Interviewer: The surface the binder is to cover is mostly helical, with aromatic and aliphatic side chains among charged ones. It belongs to an HK97 gp10 family phage protein from Sinirhodobacter populi.

The target, possibly one domain of that protein: MLTAVESDFYRRKSFDFLRENEEFVKLELTQAAQKLAEEAQLLIRVKDKRKKRKPPCVLVTRTSGSGWGPQVVWIRYSTKTFKFSNGDQKRLTQVIPRGQSLRYPNAIFKGYEPELRLELQKIEERAAAIRRDIRFWSEVFRTAKKADEQGIAR

The starting minibinder, 85 residues long: SEEEVIRRLEENNKRLEKLEKRLEKLEKKAEKQKEKSRIYRRVRQVVIALAAEAEFIDMEFGPDEAAKVLKEIEKLIDIFEKYLD

Folding the sequences together gives this model.
């Protein structure tokens, strides 16, 4: 049997406890995603034999201003550059779309040598697991916030 | 009426009994998975918090408000059951 919180002060704050855990969960997920992205970037730098070219795609972790938790996405570089008003030229990056799937199709790696493709597919399997955790915890905390607003605290 | 209040309290008690069993199963599943990653340790912590909320529900609320709290806890349990299965 679970040891109950013996203080009366925790009894009325159980959904506040969930909310306090939200920031810790976000931090843990962000750290895991950043570590995976760094691992993928190192793997590409070491093993990509196509020297002096931008990689076809790279894994990055981004924080959305409007979304819950980190975004774990593959980006690709455009072959075109844009000039900015200050004279700078930069290659544009594009997030590779994934739709509703947790996992990117293997085809996004087709610009890599076959051996490296297999390793990047394993990286992407791990990225999909992190995205599953992000989706789950987003649902948990959204549900907890709705309950707090509509039923329990009111 | 007193009879209606008593009937609602008995209904809530039965829901609490079922909820306690579901939370025990979830805690065991979360305990089994906690060594996989730190994120699964948080699953167990949240399940413990939900159990604590359920344990005190009838001390703080009348039967109608208790039913609302139970409904929201049951929704969260549904989410955890899908995730941990």
């Amino acid at each position: 049997m679970l040891t109950a919180v013996e203080s009366d002060f925790y009894r009325r704050k159980s959904f506040d406890f969930l909310r306090e855990n939200e920031e810790f969960v976000k931090l843990e997920l962000t750290q895991a995603a950043q570590k995976l992205a760094e691992e993928a970037q190192l793997l590409i730098r070491v093993k990509d034999k196509r020297k002096k070219r931008k990689p076809p795609c790279v894994l990055v972790t981004r924080t959305s201003g409007s979304g819950w938790g980190p975004q774990v996405v593959w980006i690709r570089y455009s072959t075109k550059t844009f000039k900015f008003s200050n004279g700078d030229q930069k290659r544009l990056t594009q997030v590779i779309p994934r739709g509703q799937s947790l996992r990117y199709p293997n085809a996004i790696f087709k610009g890599y040598e076959p051996e490296l493709r297999l390793e990047l597919q394993k990286i992407e399997e791990r990225a999909a697991a992190i995205r599953r955790d992000i989706r789950f915890w987003s649902e948990v905390f959204r549900t907890a916030k709705k309950a707090d607003e509509q039923g329990i605290a009111r | 009426s007193e009879e209606e209040v008593i009937r609602r309290l008995e209904e809530n008690n039965k829901r609490l009994e079922k909820l306690e069993k579901r939370l025990e199963k979830l805690e065991k599943k979360a305990e089994k998975q906690k060594e996989k990653s730190r994120i699964y340790r948080r699953v167990r912590q949240v399940v413990i918090a939900l159990a604590a909320e359920a344990e005190f529900i009838d001390m703080e609320f009348g039967p109608d408000e208790a039913a609302k709290v139970l409904k929201e806890i049951e929704k969260l349990i549904d989410i955890f059951e899908k995730y941990l299965d």

Designer: Every structure and outcome here is computed, and none is measured. The starting design has no reliably predicted position on the target.

Interviewer: My colleague thinks the binder loses affinity with valine in place of Ile73 and lysine in place of Tyr83. Is that true?

Designer: Yes, predicted binding is weaker. Helix 3 gets a smaller hydrophobic residue and trades a ring for a positive charge, but I cannot separate the effects.

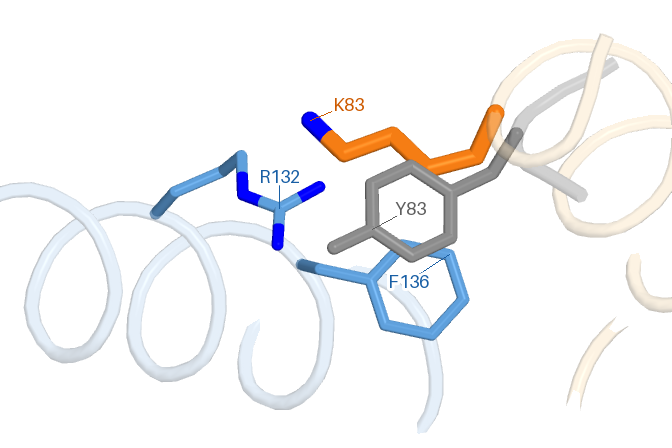
Lysine in place of Tyr83 near target Arg132 and Phe136, with the old binder laid onto the new pose, the old side chain gray, the new orange and target residues blue. Dashes in these pictures mark polar contacts in a single prediction; the discussion ignores those that don't recur across predictions.

Interviewer: Is serine in place of Phe61, with tryptophan in place of Tyr83, a gain, a loss or neutral?

Designer: A predicted loss. A binder loop loses an aromatic ring while helix 3 gains a larger one. No dependable contacts show which matters.

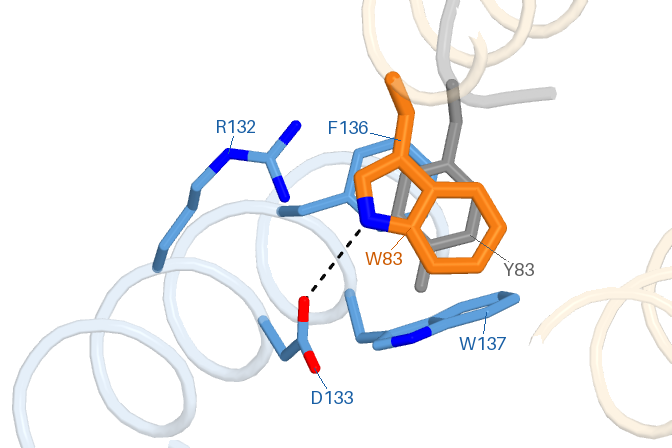
Tryptophan in place of Tyr83, with target Arg132, Asp133, Phe136 and Trp137.

Interviewer: Does arginine in place of Glu27, with leucine in place of Tyr83, cost us anything?

Designer: Yes, modelled binding falls. The cause could be the charge reversal in helix 1, the missing tyrosine, or both.

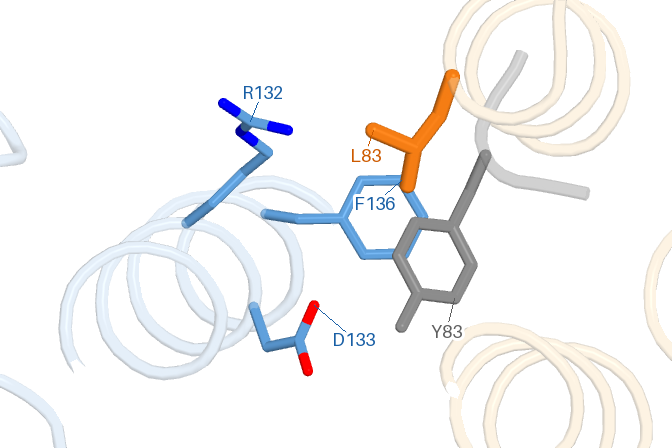
Leucine in place of Tyr83, with target Arg132, Asp133 and Phe136.

Interviewer: My colleague expects weaker binding from leucine in place of Tyr83 alone. Do you agree?

Designer: Yes, that is the prediction. Leucine is hydrophobic but lacks the ring and hydroxyl. Since every replacement so far accompanies a loss, I infer that this position may use both.

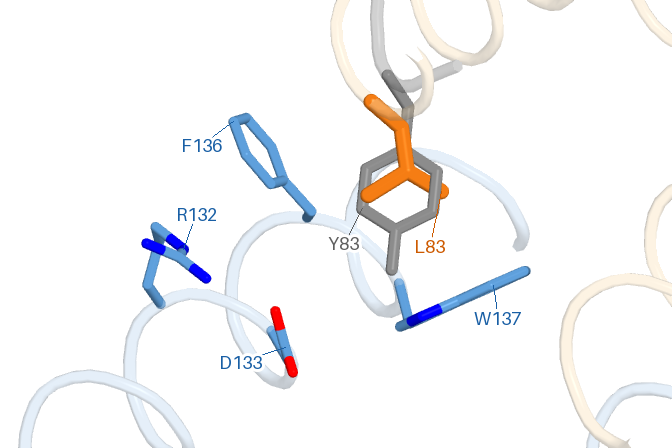
Leucine in place of Tyr83, with target Arg132, Asp133, Phe136 and Trp137.

Interviewer: How would you label arginine in place of Phe80?

Designer: A computed loss. A charge replaces a nonpolar ring on helix 3, which may need a hydrophobic residue here, though the binder's placement remains uncertain.

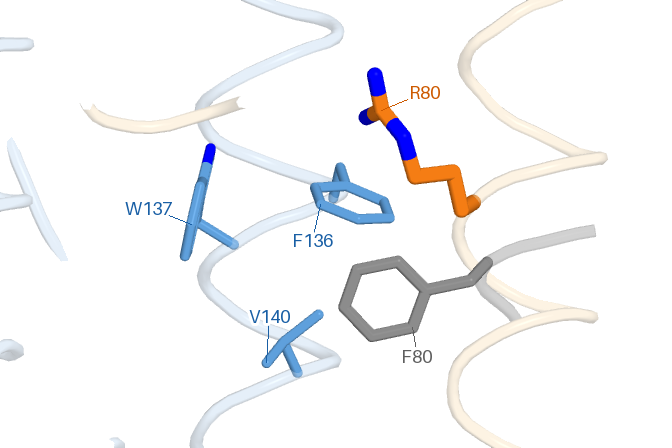
Arginine in place of Phe80, with target Phe136, Trp137 and Val140.

Interviewer: Is there a cost to phenylalanine in place of Leu50 with alanine in place of Ile79?

Designer: Yes, predicted binding drops. Helix 2 gains hydrophobic bulk while helix 3 loses some, and this design alone cannot assign the blame.

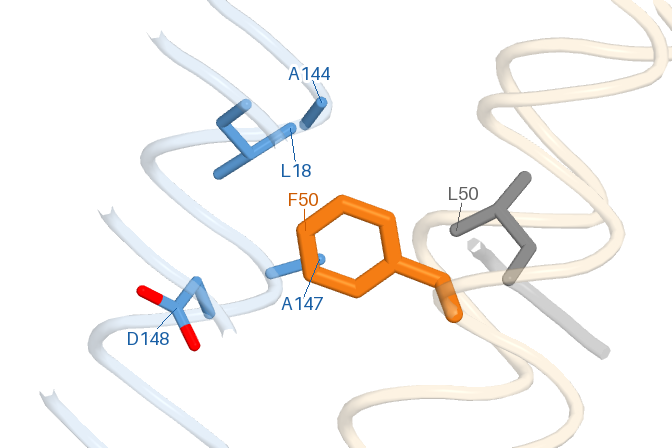
Phenylalanine in place of Leu50, with target Leu18, Ala144, Ala147 and Asp148.

Interviewer: Does arginine in place of Glu65, with asparagine in place of Leu76, weaken binding, as my colleague suspects?

Designer: No, predicted binding is comparable. Helix 3 takes a charge reversal and swaps a nonpolar side chain for an amide. No trustworthy contacts explain the tolerance, and neither edit is kept.

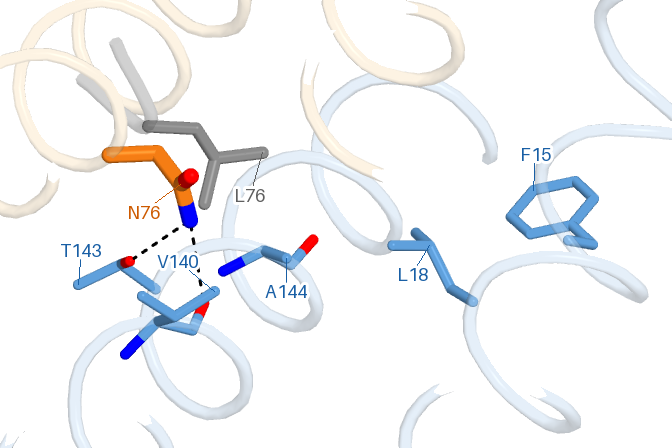
Asparagine in place of Leu76, with target Phe15, Leu18, Val140 and Thr143.

Interviewer: Gain, loss or neutral for aspartate in place of Glu27 and leucine in place of Glu72?

Designer: A modelled loss. Helix 1 keeps its charge on a shorter side chain, while helix 3 loses a charge. Aspartate suits helices less well, but either edit could be responsible.

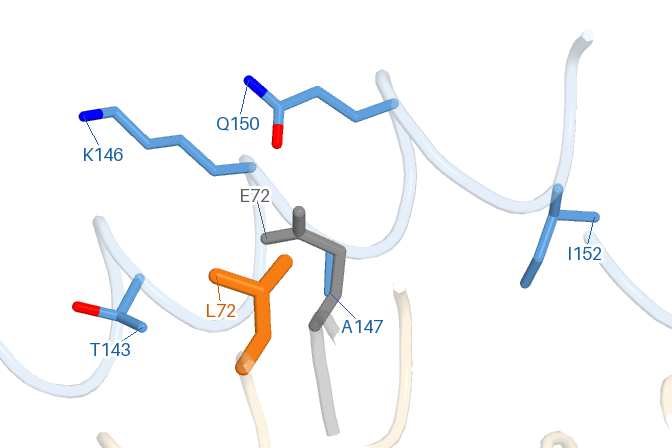
Leucine in place of Glu72, with target Thr143, Lys146, Gln150 and Ile152.

Interviewer: Do we give up anything with methionine in place of Phe56 and isoleucine in place of Tyr83?

Designer: Yes, binding is expected to weaken. Helices 2 and 3 each lose a ring. That fits a preference for Tyr83 without clearing the methionine.

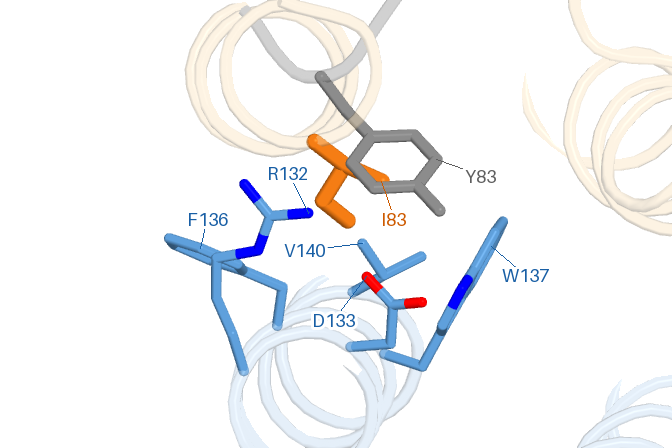
Isoleucine in place of Tyr83, with target Arg132, Asp133, Phe136 and Trp137.

Interviewer: My colleague expects poorer binding with methionine in place of Glu24 and tyrosine in place of Phe80. Your opinion?

Designer: The prediction agrees. Helix 1 loses a charge, and the ring on helix 3 gains a hydroxyl that could be costly to bury. Their contributions are unresolved.

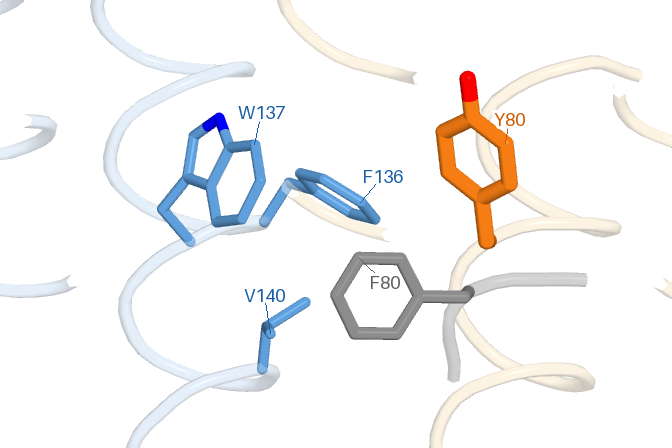
Tyrosine in place of Phe80, with target Phe136, Trp137 and Val140.

Interviewer: Which label fits leucine in place of Glu24 with lysine in place of Ala51?

Designer: Neutral, by prediction. Helix 1 sheds a negative charge and helix 2 gains a positive one, without settling the binder onto the target. The start remains the best design so far.

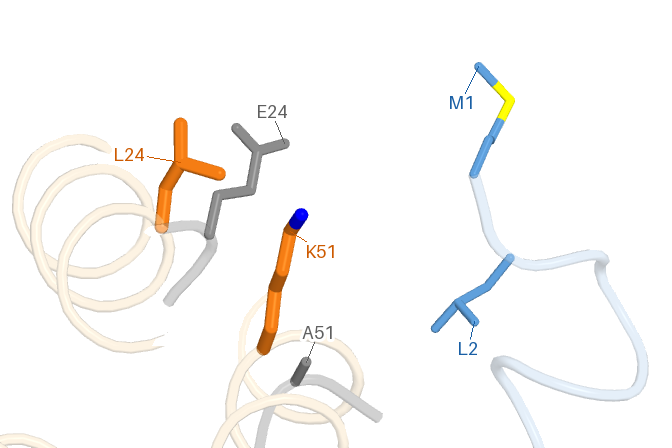
Lysine in place of Ala51 and leucine in place of Glu24, with target Met1 and Leu2.

Interviewer: Does phenylalanine in place of Arg38, with isoleucine in place of Ala52, cost binding?

Designer: No, computed binding holds. The added hydrophobic bulk on helix 2 yields no well-defined interface, and neither edit goes forward.

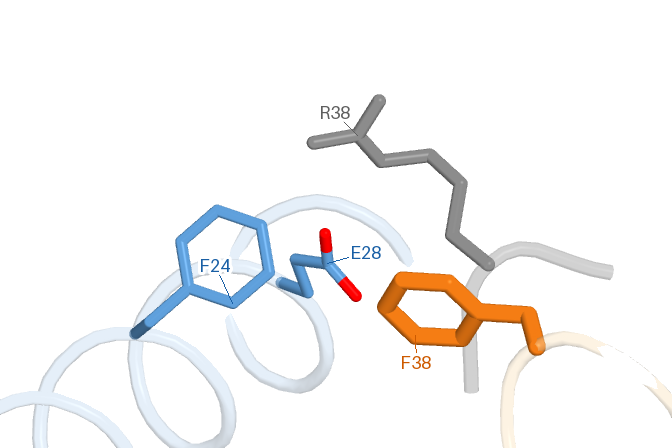
Phenylalanine in place of Arg38 near target Phe24 and Glu28, with the old binder laid onto the new pose.

Interviewer: My colleague thinks phenylalanine in place of Leu50, by itself, weakens binding. Is that so?

Designer: No, predicted binding is stronger, making this the best design so far. The binder now has a credible position, with Phe50 on helix 2 resting against target Ser14 and Leu18. The broader ring plausibly covers that patch better than leucine. This also implicates alanine in place of Ile79 in the earlier paired loss.

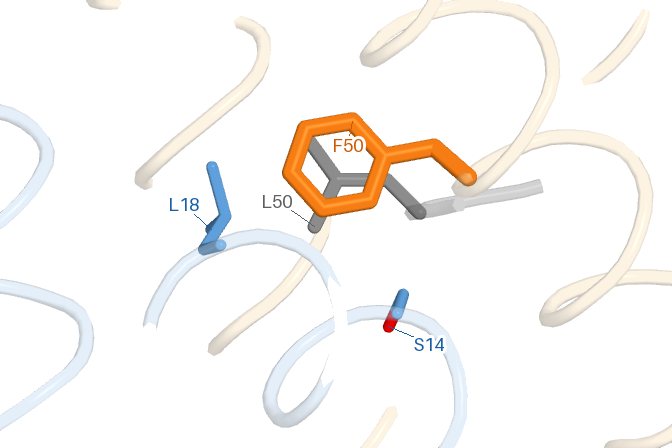
Phenylalanine in place of Leu50, with target Ser14 and Leu18.

Interviewer: With Phe50 carried forward, is phenylalanine in place of Leu76 a gain, a loss or neutral?

Designer: A large predicted loss. Leu76 on helix 3 nestles against target Phe15, Val140 and Thr143, and with the ring there the binder's placement becomes unreliable. This design may accommodate the extra bulk poorly.

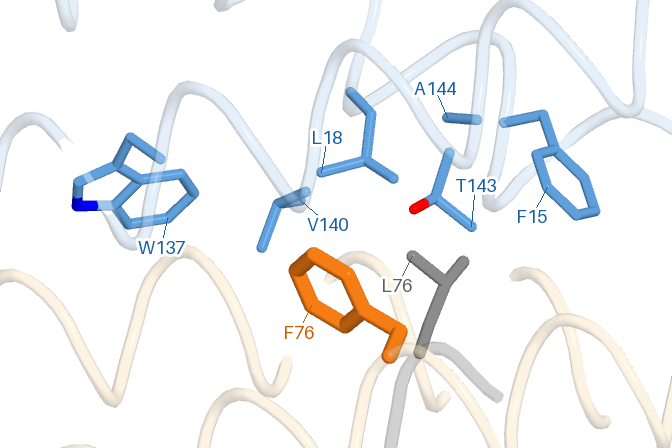
Phenylalanine in place of Leu76, laid onto the earlier design's pose, with target Phe15, Val140 and Thr143.

Interviewer: Is there a penalty for arginine in place of Lys36 with lysine in place of Glu60?

Designer: Yes, modelled binding falls sharply, and the pose becomes uncertain. Lys36 on helix 1 has no consistent target contact, whereas Glu60, in a binder loop, touches target Leu2. That makes the charge reversal my suspect, though it is not isolated.

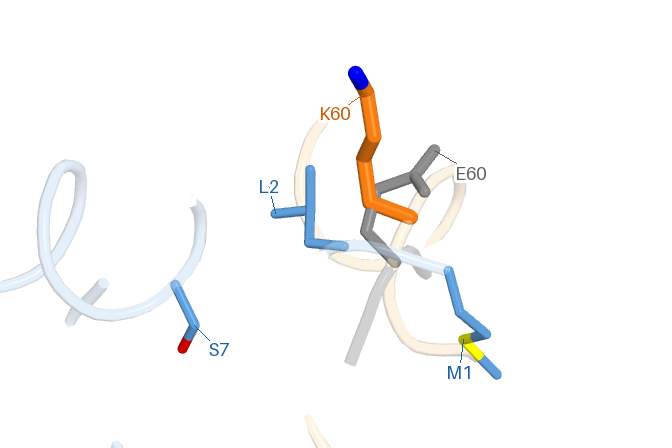
Lysine in place of Glu60, with target Met1, Leu2 and Ser7.

Interviewer: Does tyrosine in place of Phe80, as the only new edit, weaken binding as my colleague believes?

Designer: Yes, predicted binding is far weaker. Phe80 lies against target Phe136 and Val140, while the tyrosine design has no dependable pose. As with arginine, I infer that a polar group suits this nonpolar patch badly.

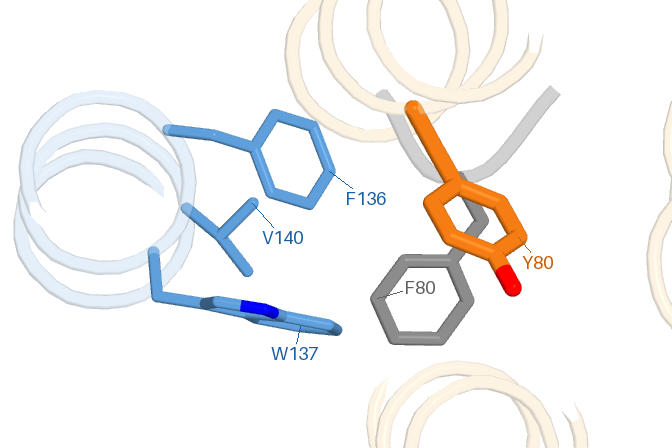
Tyrosine in place of Phe80, with target Phe136, Trp137 and Val140.

Interviewer: How do you label leucine in place of Glu35?

Designer: A large computed loss, leaving the binder's position unclear. Glu35 on helix 1 makes no lasting contact with the target, so the contacts do not explain it.

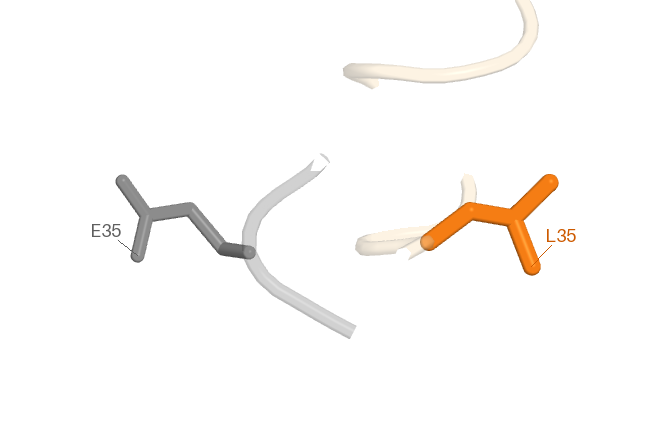
Leucine in place of Glu35, laid onto the earlier design's pose, with no target residue close enough to draw.

Interviewer: Does glutamine in place of Ile39, with phenylalanine in place of Leu76, cost us anything?

Designer: No, predicted binding gains greatly, and both edits are kept. On helix 2, Ile39 touches target Leu29 and Trp137. Glutamine instead hydrogen bonds to target Glu28 and Trp137 and leans on Asp133, its amide meeting polar groups that isoleucine cannot satisfy. Phe76 keeps leucine's target partners and adds Leu18 and Ala144.

Elsewhere, binder Tyr40 gains a hydrogen bond to target Arg132, while binder Arg42 and Ile79 pick up target Val25 and Val140, respectively. Lost are the hydrogen bonds from binder Arg42 to target Asn21 and from binder Glu53 to the backbone of target Ser14, along with binder Glu60's contact with target Leu2.

Since Phe76 without Gln39 is a large predicted loss, glutamine makes the difference, perhaps by reseating the binder so the ring fits. Its effect without Phe76 is unknown.

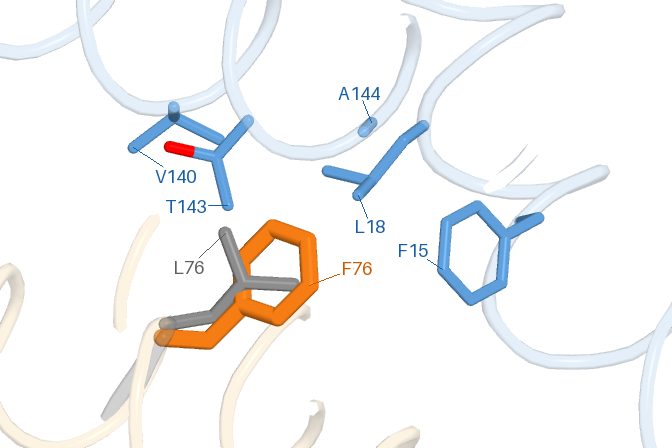
Phenylalanine in place of Leu76, with target Phe15, Leu18, Val140, Thr143 and Ala144.

Interviewer: Which design is best overall?

Designer: The one carrying Gln39, Phe50 and Phe76, with a confidently modelled interface and far better predicted binding than the start.

Its sequence: SEEEVIRRLEENNKRLEKLEKRLEKLEKKAEKQKEKSRQYRRVRQVVIAFAAEAEFIDMEFGPDEAAKVLKEIEKFIDIFEKYLD

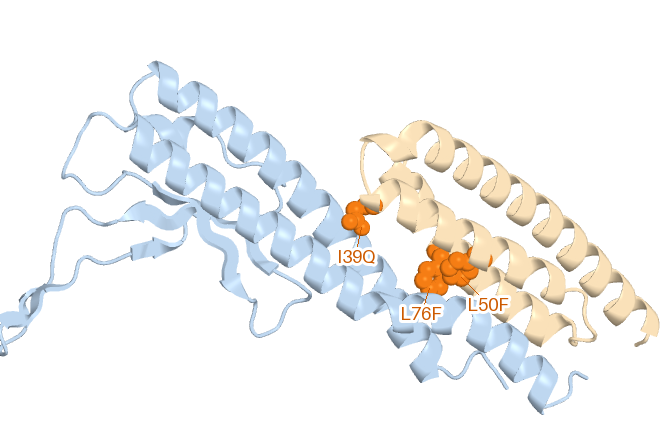
The whole final complex, with the target pale blue, the binder pale orange and side chains that differ from the start as orange spheres.

Interviewer: What does this target want from a binder?

Designer: The predictions favor a hydrophobic face on helices 2 and 3, bordered by polar partners. Binder Phe50 and Val46 cover target Leu18. Binder Phe76 reaches target Phe15 and Val140, while binder Ile79 and Phe80 meet target Phe136. Nonpolar residues at binder positions 56, 57, 61 and 69 gather around target Tyr10.

At the border, they favor an amide at position 39, bonding to target Glu28 and Trp137. Binder Arg38 and Arg42 form salt bridges with that same glutamate. Position 83 favors tyrosine, which lies against target Phe136 and hydrogen bonds with target Asp133 and Arg132, the latter through backbone.

They discourage replacing Tyr83, adding polarity at 80, shrinking Ile79 to alanine, putting leucine at 35, or combining Arg36 with Lys60. Phenylalanine at 76 is favored here only alongside glutamine at 39.